An arginine on one of the target's helices is the most distinctive residue of this site, with aromatic, polar, aliphatic and acidic side chains of the starting nanobody all gathered around it. The target is SufU, a zinc-dependent sulfurtransferase from the Terrabacteria group. Every structure and outcome here is computed, and none has been measured at the bench.

Target sequence: MPTLTNQMMREIIVDHYTYPRNKREPNGSNYEKIHMHSDNCIDDIDVYVLKEDGIIKDACFTGIGCTISTASTDILCELVKGKKIKEADEILANYDAMIHEAPFDENVLDEAVVFMNTSKQAARIRCAMLGCTAIGELIKK

Starting nanobody: QVQLQESGGGLVQAGGSLRLSCAVSGITNDILDMYWYRQAPGKQRELVAIITLNDKAQYADSAKGRFTISRDNTKNTVYLQMDNLKPEDTAVYYCNALTVLYEYWGQGTQVTVSS

Predicted starting complex, target first:
């Protein structure tokens, strides 16, 4: 994969914010759900995961969020879809490591690497972690 | 780089209105979101409003129905219209901009709402 420029990272973020693939109602009633909200933040989202035979069959979210929380949640939903629980855990652990400036494997993160500089933006770390935290909680059940 | 300069603060009686401005200069094409924060004496800084790339506005509960964030791209300026002001709105108001690499803060403008 070619080295991402700051402009390319911006364009990927903008694309997932503007045209989210996974911002939609769940298709059915067998989804696990978690609500993510903070009193001091505008983010107010519900995240849904459908697991079947240890595989994440679907992941989606609804609600209101900033550009970072919306794009991050959309990308992570896309990445974990079709994965075994253990593979999804690896993706989420590497994303968490990236956001908190710990060593991580960028090959596992695919498009999620566009948030690598968010670790230096103290006010945005919570926004960047909303989707990761939500999916992580849901796949543990 | 991006530079932010707030203006429009001042003293106003309860029930009154103010319009804050945030003049944006520098490399503005890189900006993702623009924010208004405020900080009252002895309190933590809190988010008031956000305007995203697509001009979608979101508000903290304390601001809903009274404040409006907007942007004029011809002037590179973001505004916060504050109506029906209350003494608890007294704070320093800060403009904040997000890019992929950095976030930027203005110096702040004081808003004081008297009884």

Numbering runs sequentially along each chain, not by an antibody scheme. The arginine is target R124, met by binder Y35, Y37, N96, L98 and E103. CDR1 reaches target R10 and T67, CDR2 lies across target Y17, I42 and I64, and CDR3 runs past target Q121 to N6 and M9. Substitutions are always in the binder, and each variant is compared with the template, the best design so far.

We begin with N29->Y/L98->W/V100->Y. N29 has a backbone hydrogen bond to target R10, L98 lies against target I68, Q121 and R124, and V100 meets target M9, R10 and Q121. The variant shows essentially unchanged predicted binding. Y100 reaches target I13 and hydrogen-bonds to V114 and N117, and W98 bonds to target Q121. But Y29 lets go, and binder I31 and T99 lose their backbone bonds, so gains and losses probably cancel. The template stays.

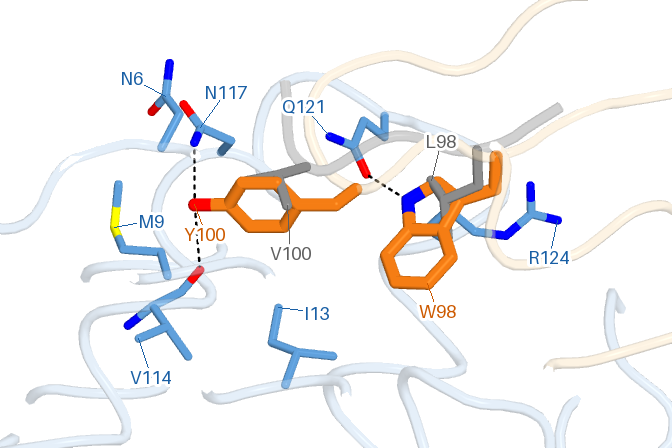
V100->Y and L98->W, with the old side chains gray, the new ones orange, and target residues including I13, N117, Q121 and R124 blue. Only one of the repeated predictions is pictured each time, with dashes for its possible hydrogen bonds; the text goes by what most predictions agree on, which may be fewer bonds.

In N29->R/N54->K, the backbone of N29 holds target R10, while N54 rests on target Y17 and hydrogen-bonds to T18. Modelled binding comes out about equal to the template's, and neither substitution is kept. R29 preserves the backbone bond, which needs no particular side chain. K54 still touches both its partners without the hydrogen bond, suggesting that bond is dispensable.

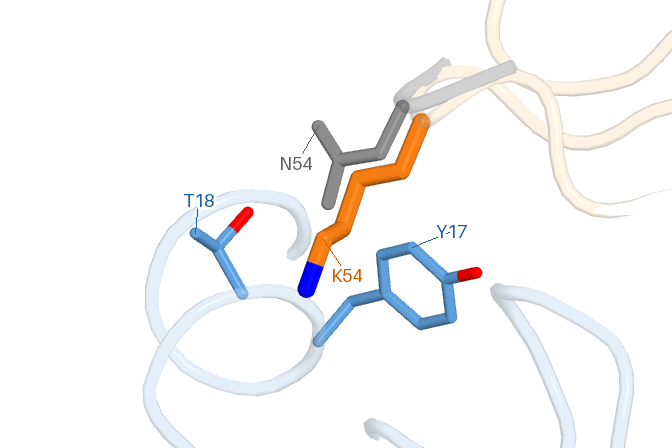
N54->K beside target Y17 and T18.

Next is I50->F/L101->E/Y102->E. I50 sits against target I42 and C66, L101 contacts target N6, N117 and Q121, and Y102 only grazes Q121. The set is predicted to be beneficial and becomes the template. F50 extends to target G65, E101 hydrogen-bonds to target N6, and E102 stays peripheral. Added acid may suit a site bearing R10 and R124, though the three effects cannot be separated.

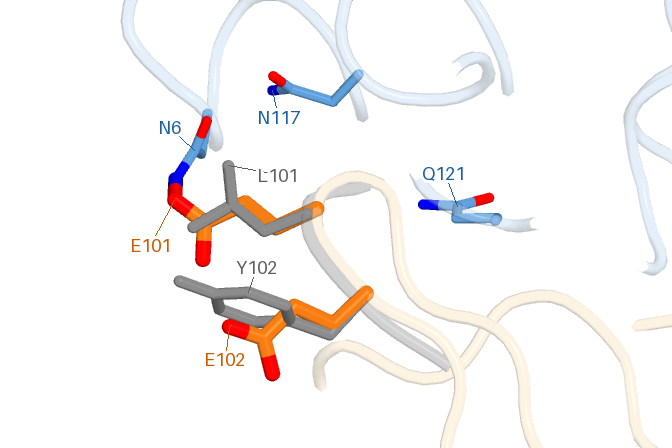
L101->E and Y102->E with target N6, N117 and Q121.

Consider D30->L/Q58->M/L98->D. D30 brushes target R10, Q58 lies on target I42 and I64, and L98 touches target I68 and R124. Predicted affinity is raised, and all three are carried forward. L30 settles against R10, M58 adds target D43, and D98 gives up I68 but stays beside R124. Framework R45 and L47 gain backbone bonds to target N40. Methionine plausibly suits the two isoleucines, and aspartate the arginine's charge, although no salt bridge appears.

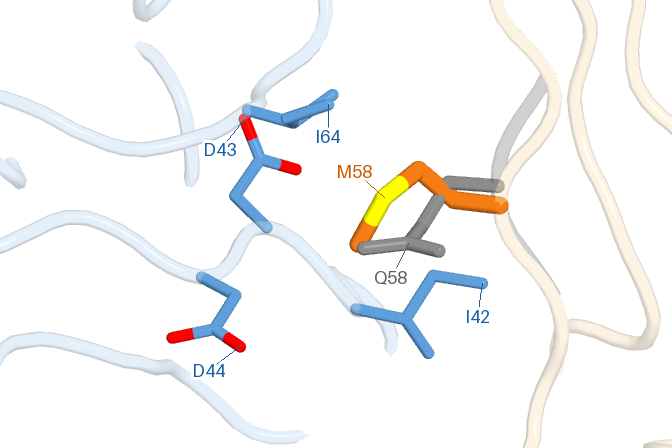
Q58->M with target I42, D43, D44 and I64.

L32->S/L53->F/M58->K alters two leucines that skim target V14, with L32 also near T67 and I68, and the methionine lying on target I42, D43 and I64. The change badly hurts predicted binding, and the nanobody can no longer be placed reliably. There are no new contacts to read, but a charge beside the isoleucines or a bulky ring near V14 could be responsible.

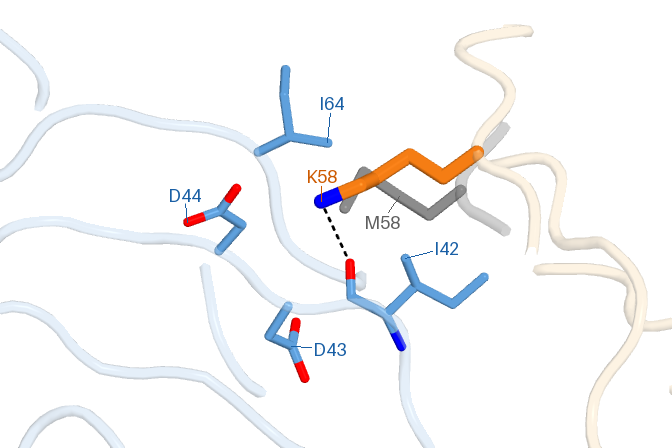
M58->K with target I42, D43, D44 and I64.

In N54->T/E103->L, N54 rests on target Y17, while E103 touches target Q121, bonds to the A122 backbone and forms a salt bridge with R124. The variant shows reduced predicted binding. T54 gains a hydrogen bond to Y17. L103 remains against Q121 and R124, and binder D98 takes over the salt bridge, but binder Y35 and Y37 lose their bonds to the arginine. The glutamate seems to organize that whole cluster.

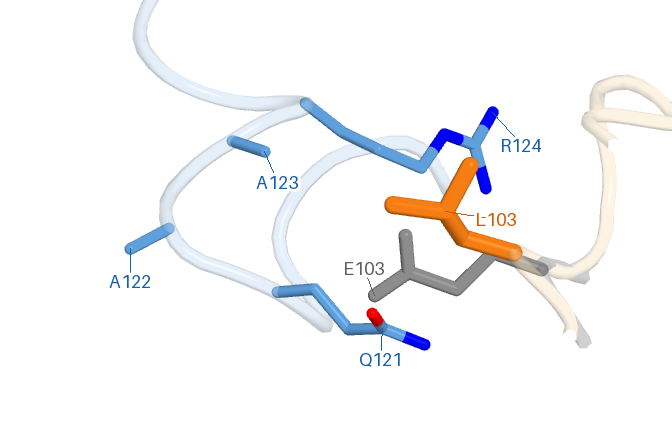
E103->L with target Q121, A122, A123 and R124.

L30->V/L32->Y/F50->W changes L30, on target R10, the lightly engaged L32, and F50, on target I42, G65 and C66. Computed binding comes out far weaker than the template's. Y32 bonds to the R10 backbone, but V30 hardly reaches that residue, W50 loses G65, and the framework bonds to target N40 disappear. The larger rings may keep the nanobody from seating properly.

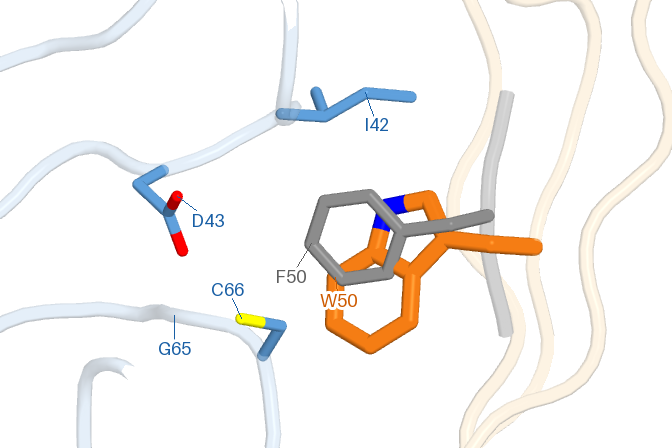
F50->W with target I42, D43, G65 and C66.

With D33->R/F50->P we come to D33, which hydrogen-bonds to both the side chain and backbone of target T67, along with F50 over target I42, G65 and C66. The pair is predicted to be strongly detrimental, and no dependable binding mode emerges. Arginine cannot accept hydrogen bonds as a carboxylate does, and proline may distort the binder's strand, so either could be enough.

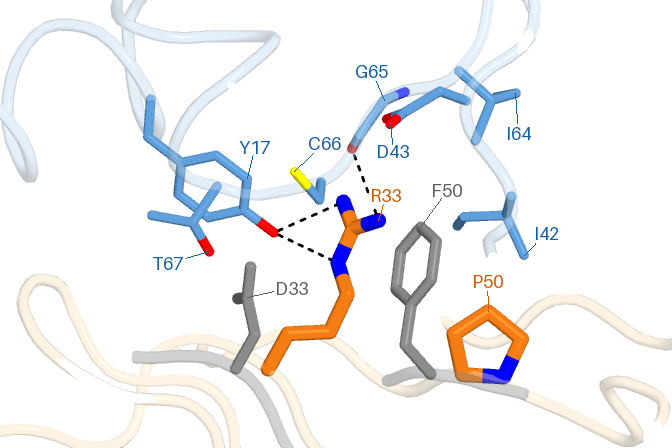
D33->R and F50->P with target residues including I42, G65, C66 and T67.

Take L32->Y/F50->L/N96->D. L32 skims target V14, T67 and I68, F50 covers target I42, G65 and C66, and N96 hydrogen-bonds to target R124. Modelled affinity is lowered. D96 forms a salt bridge with R124, but Y32 finds no lasting partner, L50 keeps only I42, and the framework bonds to target N40 go. The added charge pairing apparently fails to make up for looser contact elsewhere.

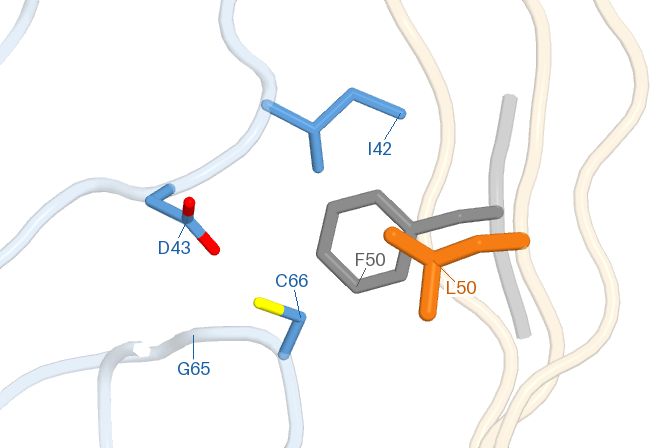
F50->L with target I42, D43, G65 and C66.

D33->Y/F50->S replaces the aspartate bonded to target T67 and the ring lying on target I42, G65 and C66. The change hurts predicted binding severely, leaving the position of the nanobody uncertain. Tyrosine is probably too long to reproduce the bonds to T67, and serine offers I42 little nonpolar surface.

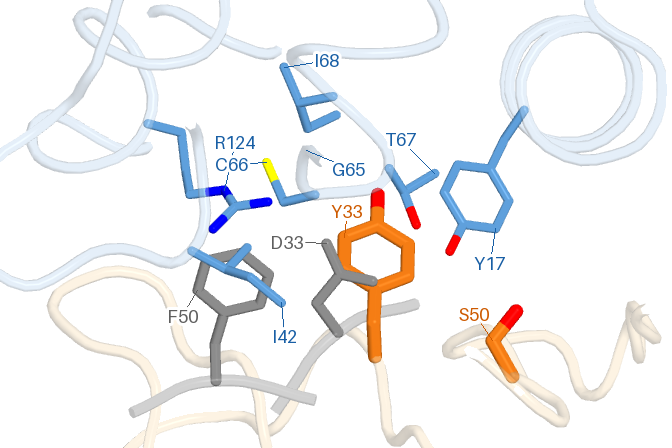
D33->Y and F50->S with target residues including I42, C66, T67 and I68.

In L32->Y/T52->S/E103->R, L32 is marginal, T52 both bonds to and leans on target Y17, and E103 pairs with target R124. The variant shows greatly reduced predicted binding, and the nanobody shifts on the target. Y32 makes no stable contact, and S52 keeps the hydrogen bond but loses the nonpolar contact. R103 puts a positive charge against R124, and binder Y35 again disengages. Repulsion may contribute, but with leucine also faring poorly here, losing the glutamate is the common thread.

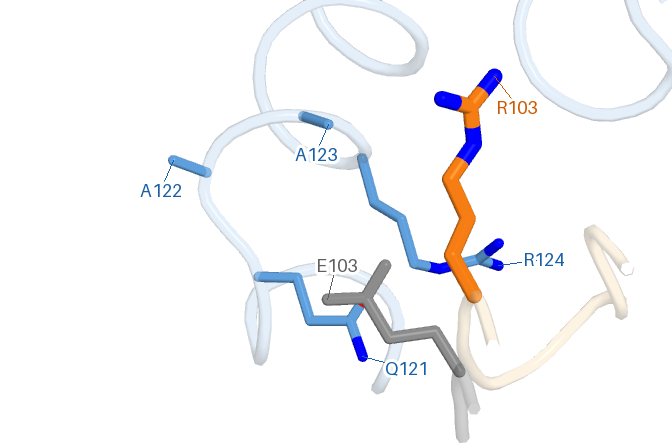
E103->R with target Q121, A122, A123 and R124.

D33->A/F50->L/E102->Q involves D33 at target T67, F50 at target I42, G65 and C66, and E102 at the fringe of target Q121. Predicted binding comes out far weaker, with no trustworthy arrangement of the complex. An earlier variant carrying L50 still docked and E102 touches little, so suspicion falls on losing the carboxylate at 33.

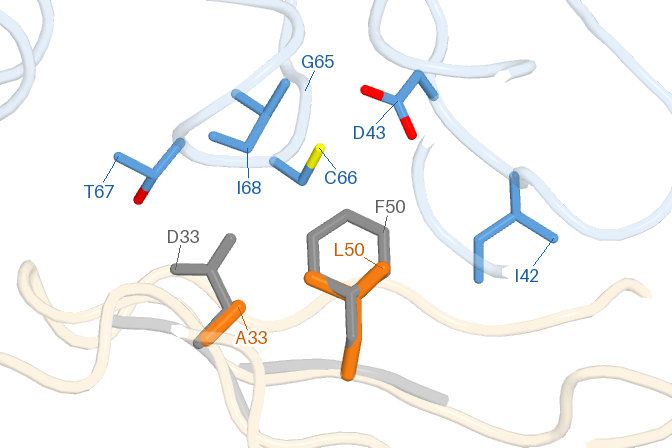
F50->L and D33->A laid onto the template's pose, with target residues including I42, C66 and T67.

T52->Y/N96->Y/E101->Y replaces three polar residues: T52 at target Y17, N96 at target R124, and E101, which in this template touches target N6 and forms a salt bridge with R10. The set is predicted to be highly detrimental, and the modelled complex is too uncertain to inspect. The rings may crowd places fitted to shorter side chains, while also removing a charge pair.

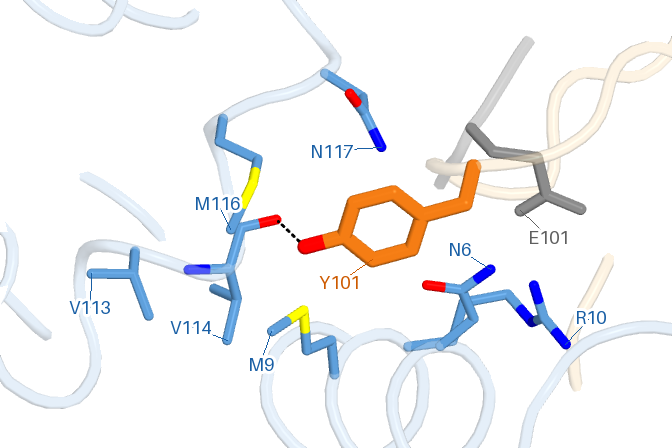
E101->Y with target residues including N6, M9, R10 and N117.

Now consider N29->V/L32->D/T52->D, where N29 lies against target R10, L32 skims target V14, T67 and I68, and T52 engages target Y17. Computed affinity is sharply lowered. D32 gains a salt bridge to R10 and D52 keeps both kinds of contact with Y17, while V29 withdraws and binder N54 leaves Y17. The contacts hardly explain so large a drop, though placing carboxylates near nonpolar surface may carry a desolvation cost.

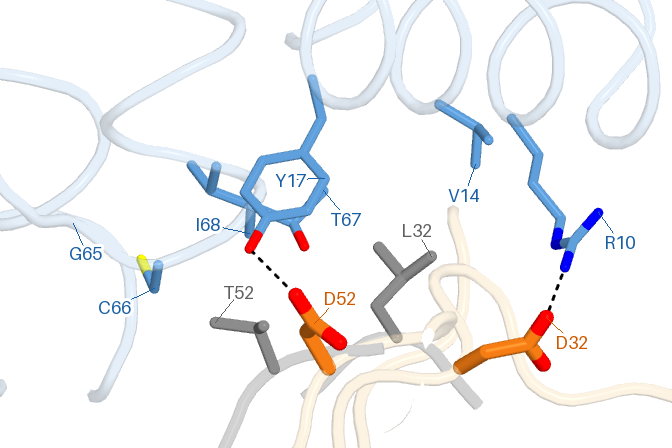
T52->D and L32->D with target residues including R10, V14, Y17 and I68.

M34->V/F50->I pairs M34, which has no stable contact with the target, with F50, on target I42, G65 and C66. The change helps predicted binding and gives a new template. V34 stays out of contact, I50 touches only I42, and the framework bonds to target N40 are lost. However, binder I31 bonds to target R10 again, L32 reaches target I13, and L53 meets target T67. The benefit may come from a subtle reseating of CDR1 and CDR2, which neither substitution can claim alone.

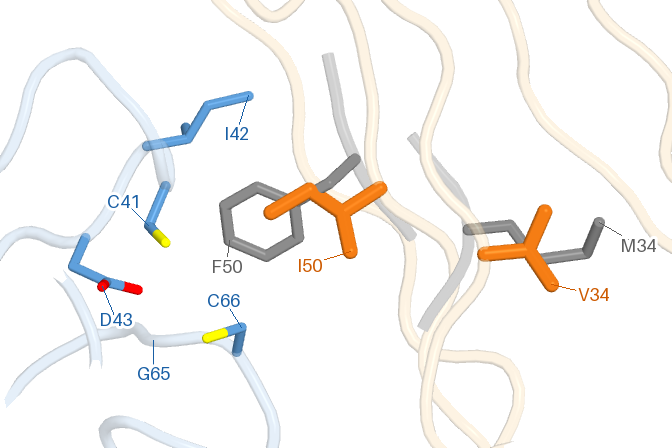
F50->I and M34->V with target residues including C41, I42 and C66.

In D33->S/M58->T/D98->S, D33 holds target T67, M58 now lies on target I64 and G65, and D98 sits against target R124. The variant shows much reduced predicted binding and finds no credible docking position. Two acids and a nonpolar contact go at once, but the result matches every other variant that gives up D33.

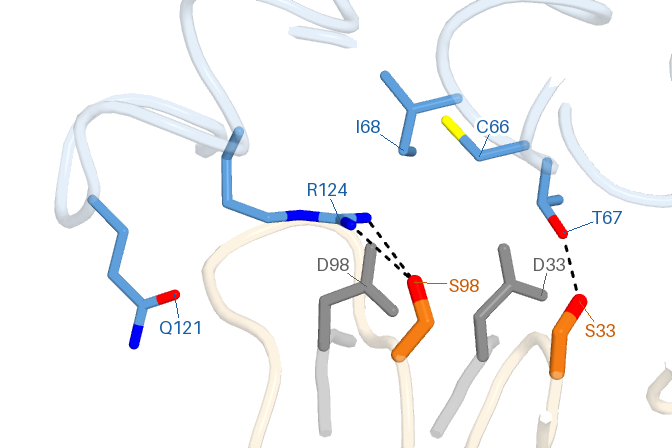
D33->S and D98->S with target C66, T67, I68, Q121 and R124.

D98->P/V100->M/E102->D stays within CDR3, where D98 touches target R124, V100 touches target M9 and R10, and E102 grazes target Q121. Modelled binding comes out far weaker than the template's. M100 spreads to target N6, I13 and N117, P98 remains by R124, and D102 stays peripheral. Binder L32 moves from target I13 to R10, and E103 loses its bond to the target A123 backbone. Proline may strain the loop, and it removes an acid beside the arginine.

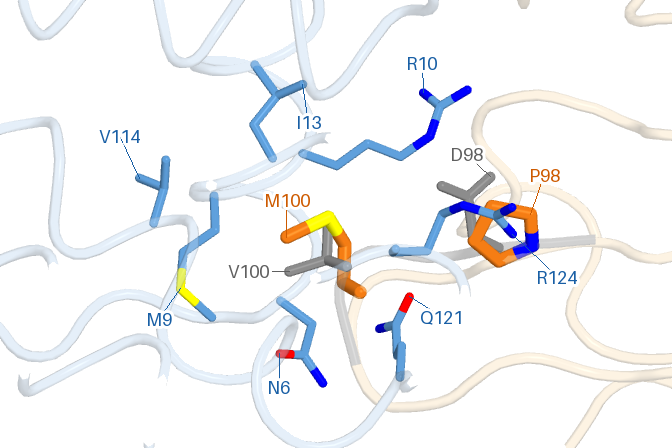
V100->M and D98->P with target residues including M9, R10, I13 and R124.

D98->L/E102->R replaces the acid against target R124 and the one at the edge of target Q121. The pair is predicted to be detrimental. L98 regains target I68 and R102 makes only glancing contact, while binder E103 loses its bonds to the target A122 and A123 backbone. A less negative CDR3 is probably a poorer match for this basic patch.

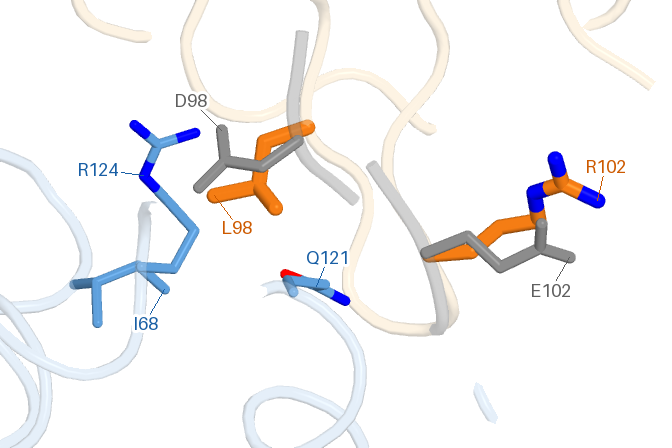
D98->L and E102->R with target I68, Q121 and R124.

The best design overall is the template produced by M34->V/F50->I. It differs from the start by D30->L/M34->V/Q58->M/L98->D/L101->E/Y102->E, with position 50 back at isoleucine. Its predicted binding is far better than the starting nanobody's, and its interface is modelled with confidence.

Final nanobody: QVQLQESGGGLVQAGGSLRLSCAVSGITNLILDVYWYRQAPGKQRELVAIITLNDKAMYADSAKGRFTISRDNTKNTVYLQMDNLKPEDTAVYYCNADTVEEEYWGQGTQVTVSS

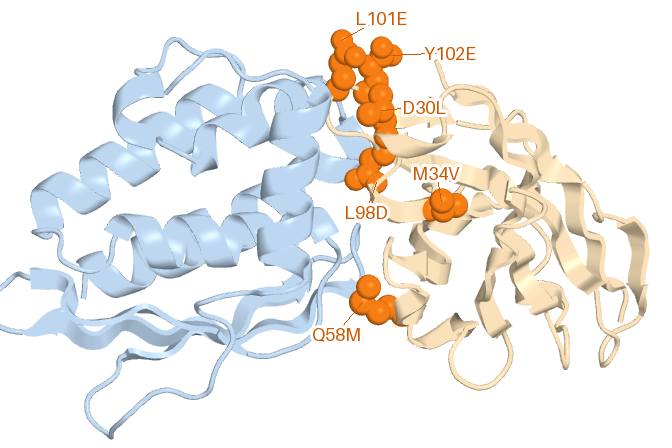
The final complex, with the target pale blue, the binder pale orange, and side chains that differ from the start as orange spheres.

The predictions favor a binder built on two polar anchors. One is D33, a short carboxylate bonded to target T67. The other is E103, paired with target R124 and bonded to the nearby backbone, with binder Y35, Y37 and N96 completing the cluster. Around them the models prefer an acidic CDR3, with D98, E101 and E102, and a compact V100 against target M9 and R10. They favor hydrophobic residues elsewhere: isoleucine or phenylalanine at 50 over target I42, methionine at 58 by target I64, and leucine at 32 near target I13 and I68. Threonine at 52 suits target Y17, while 29 and 54 appear more tolerant.

Since the substitutions all come in groups, these preferences are inferences. The predictions argue against replacing D33 or E103, making CDR3 more positive, introducing proline at 50 or 98, or putting tyrosine or a polar residue at 32. Nor do they reward a new salt bridge or a larger side chain when it comes at the expense of the existing fit.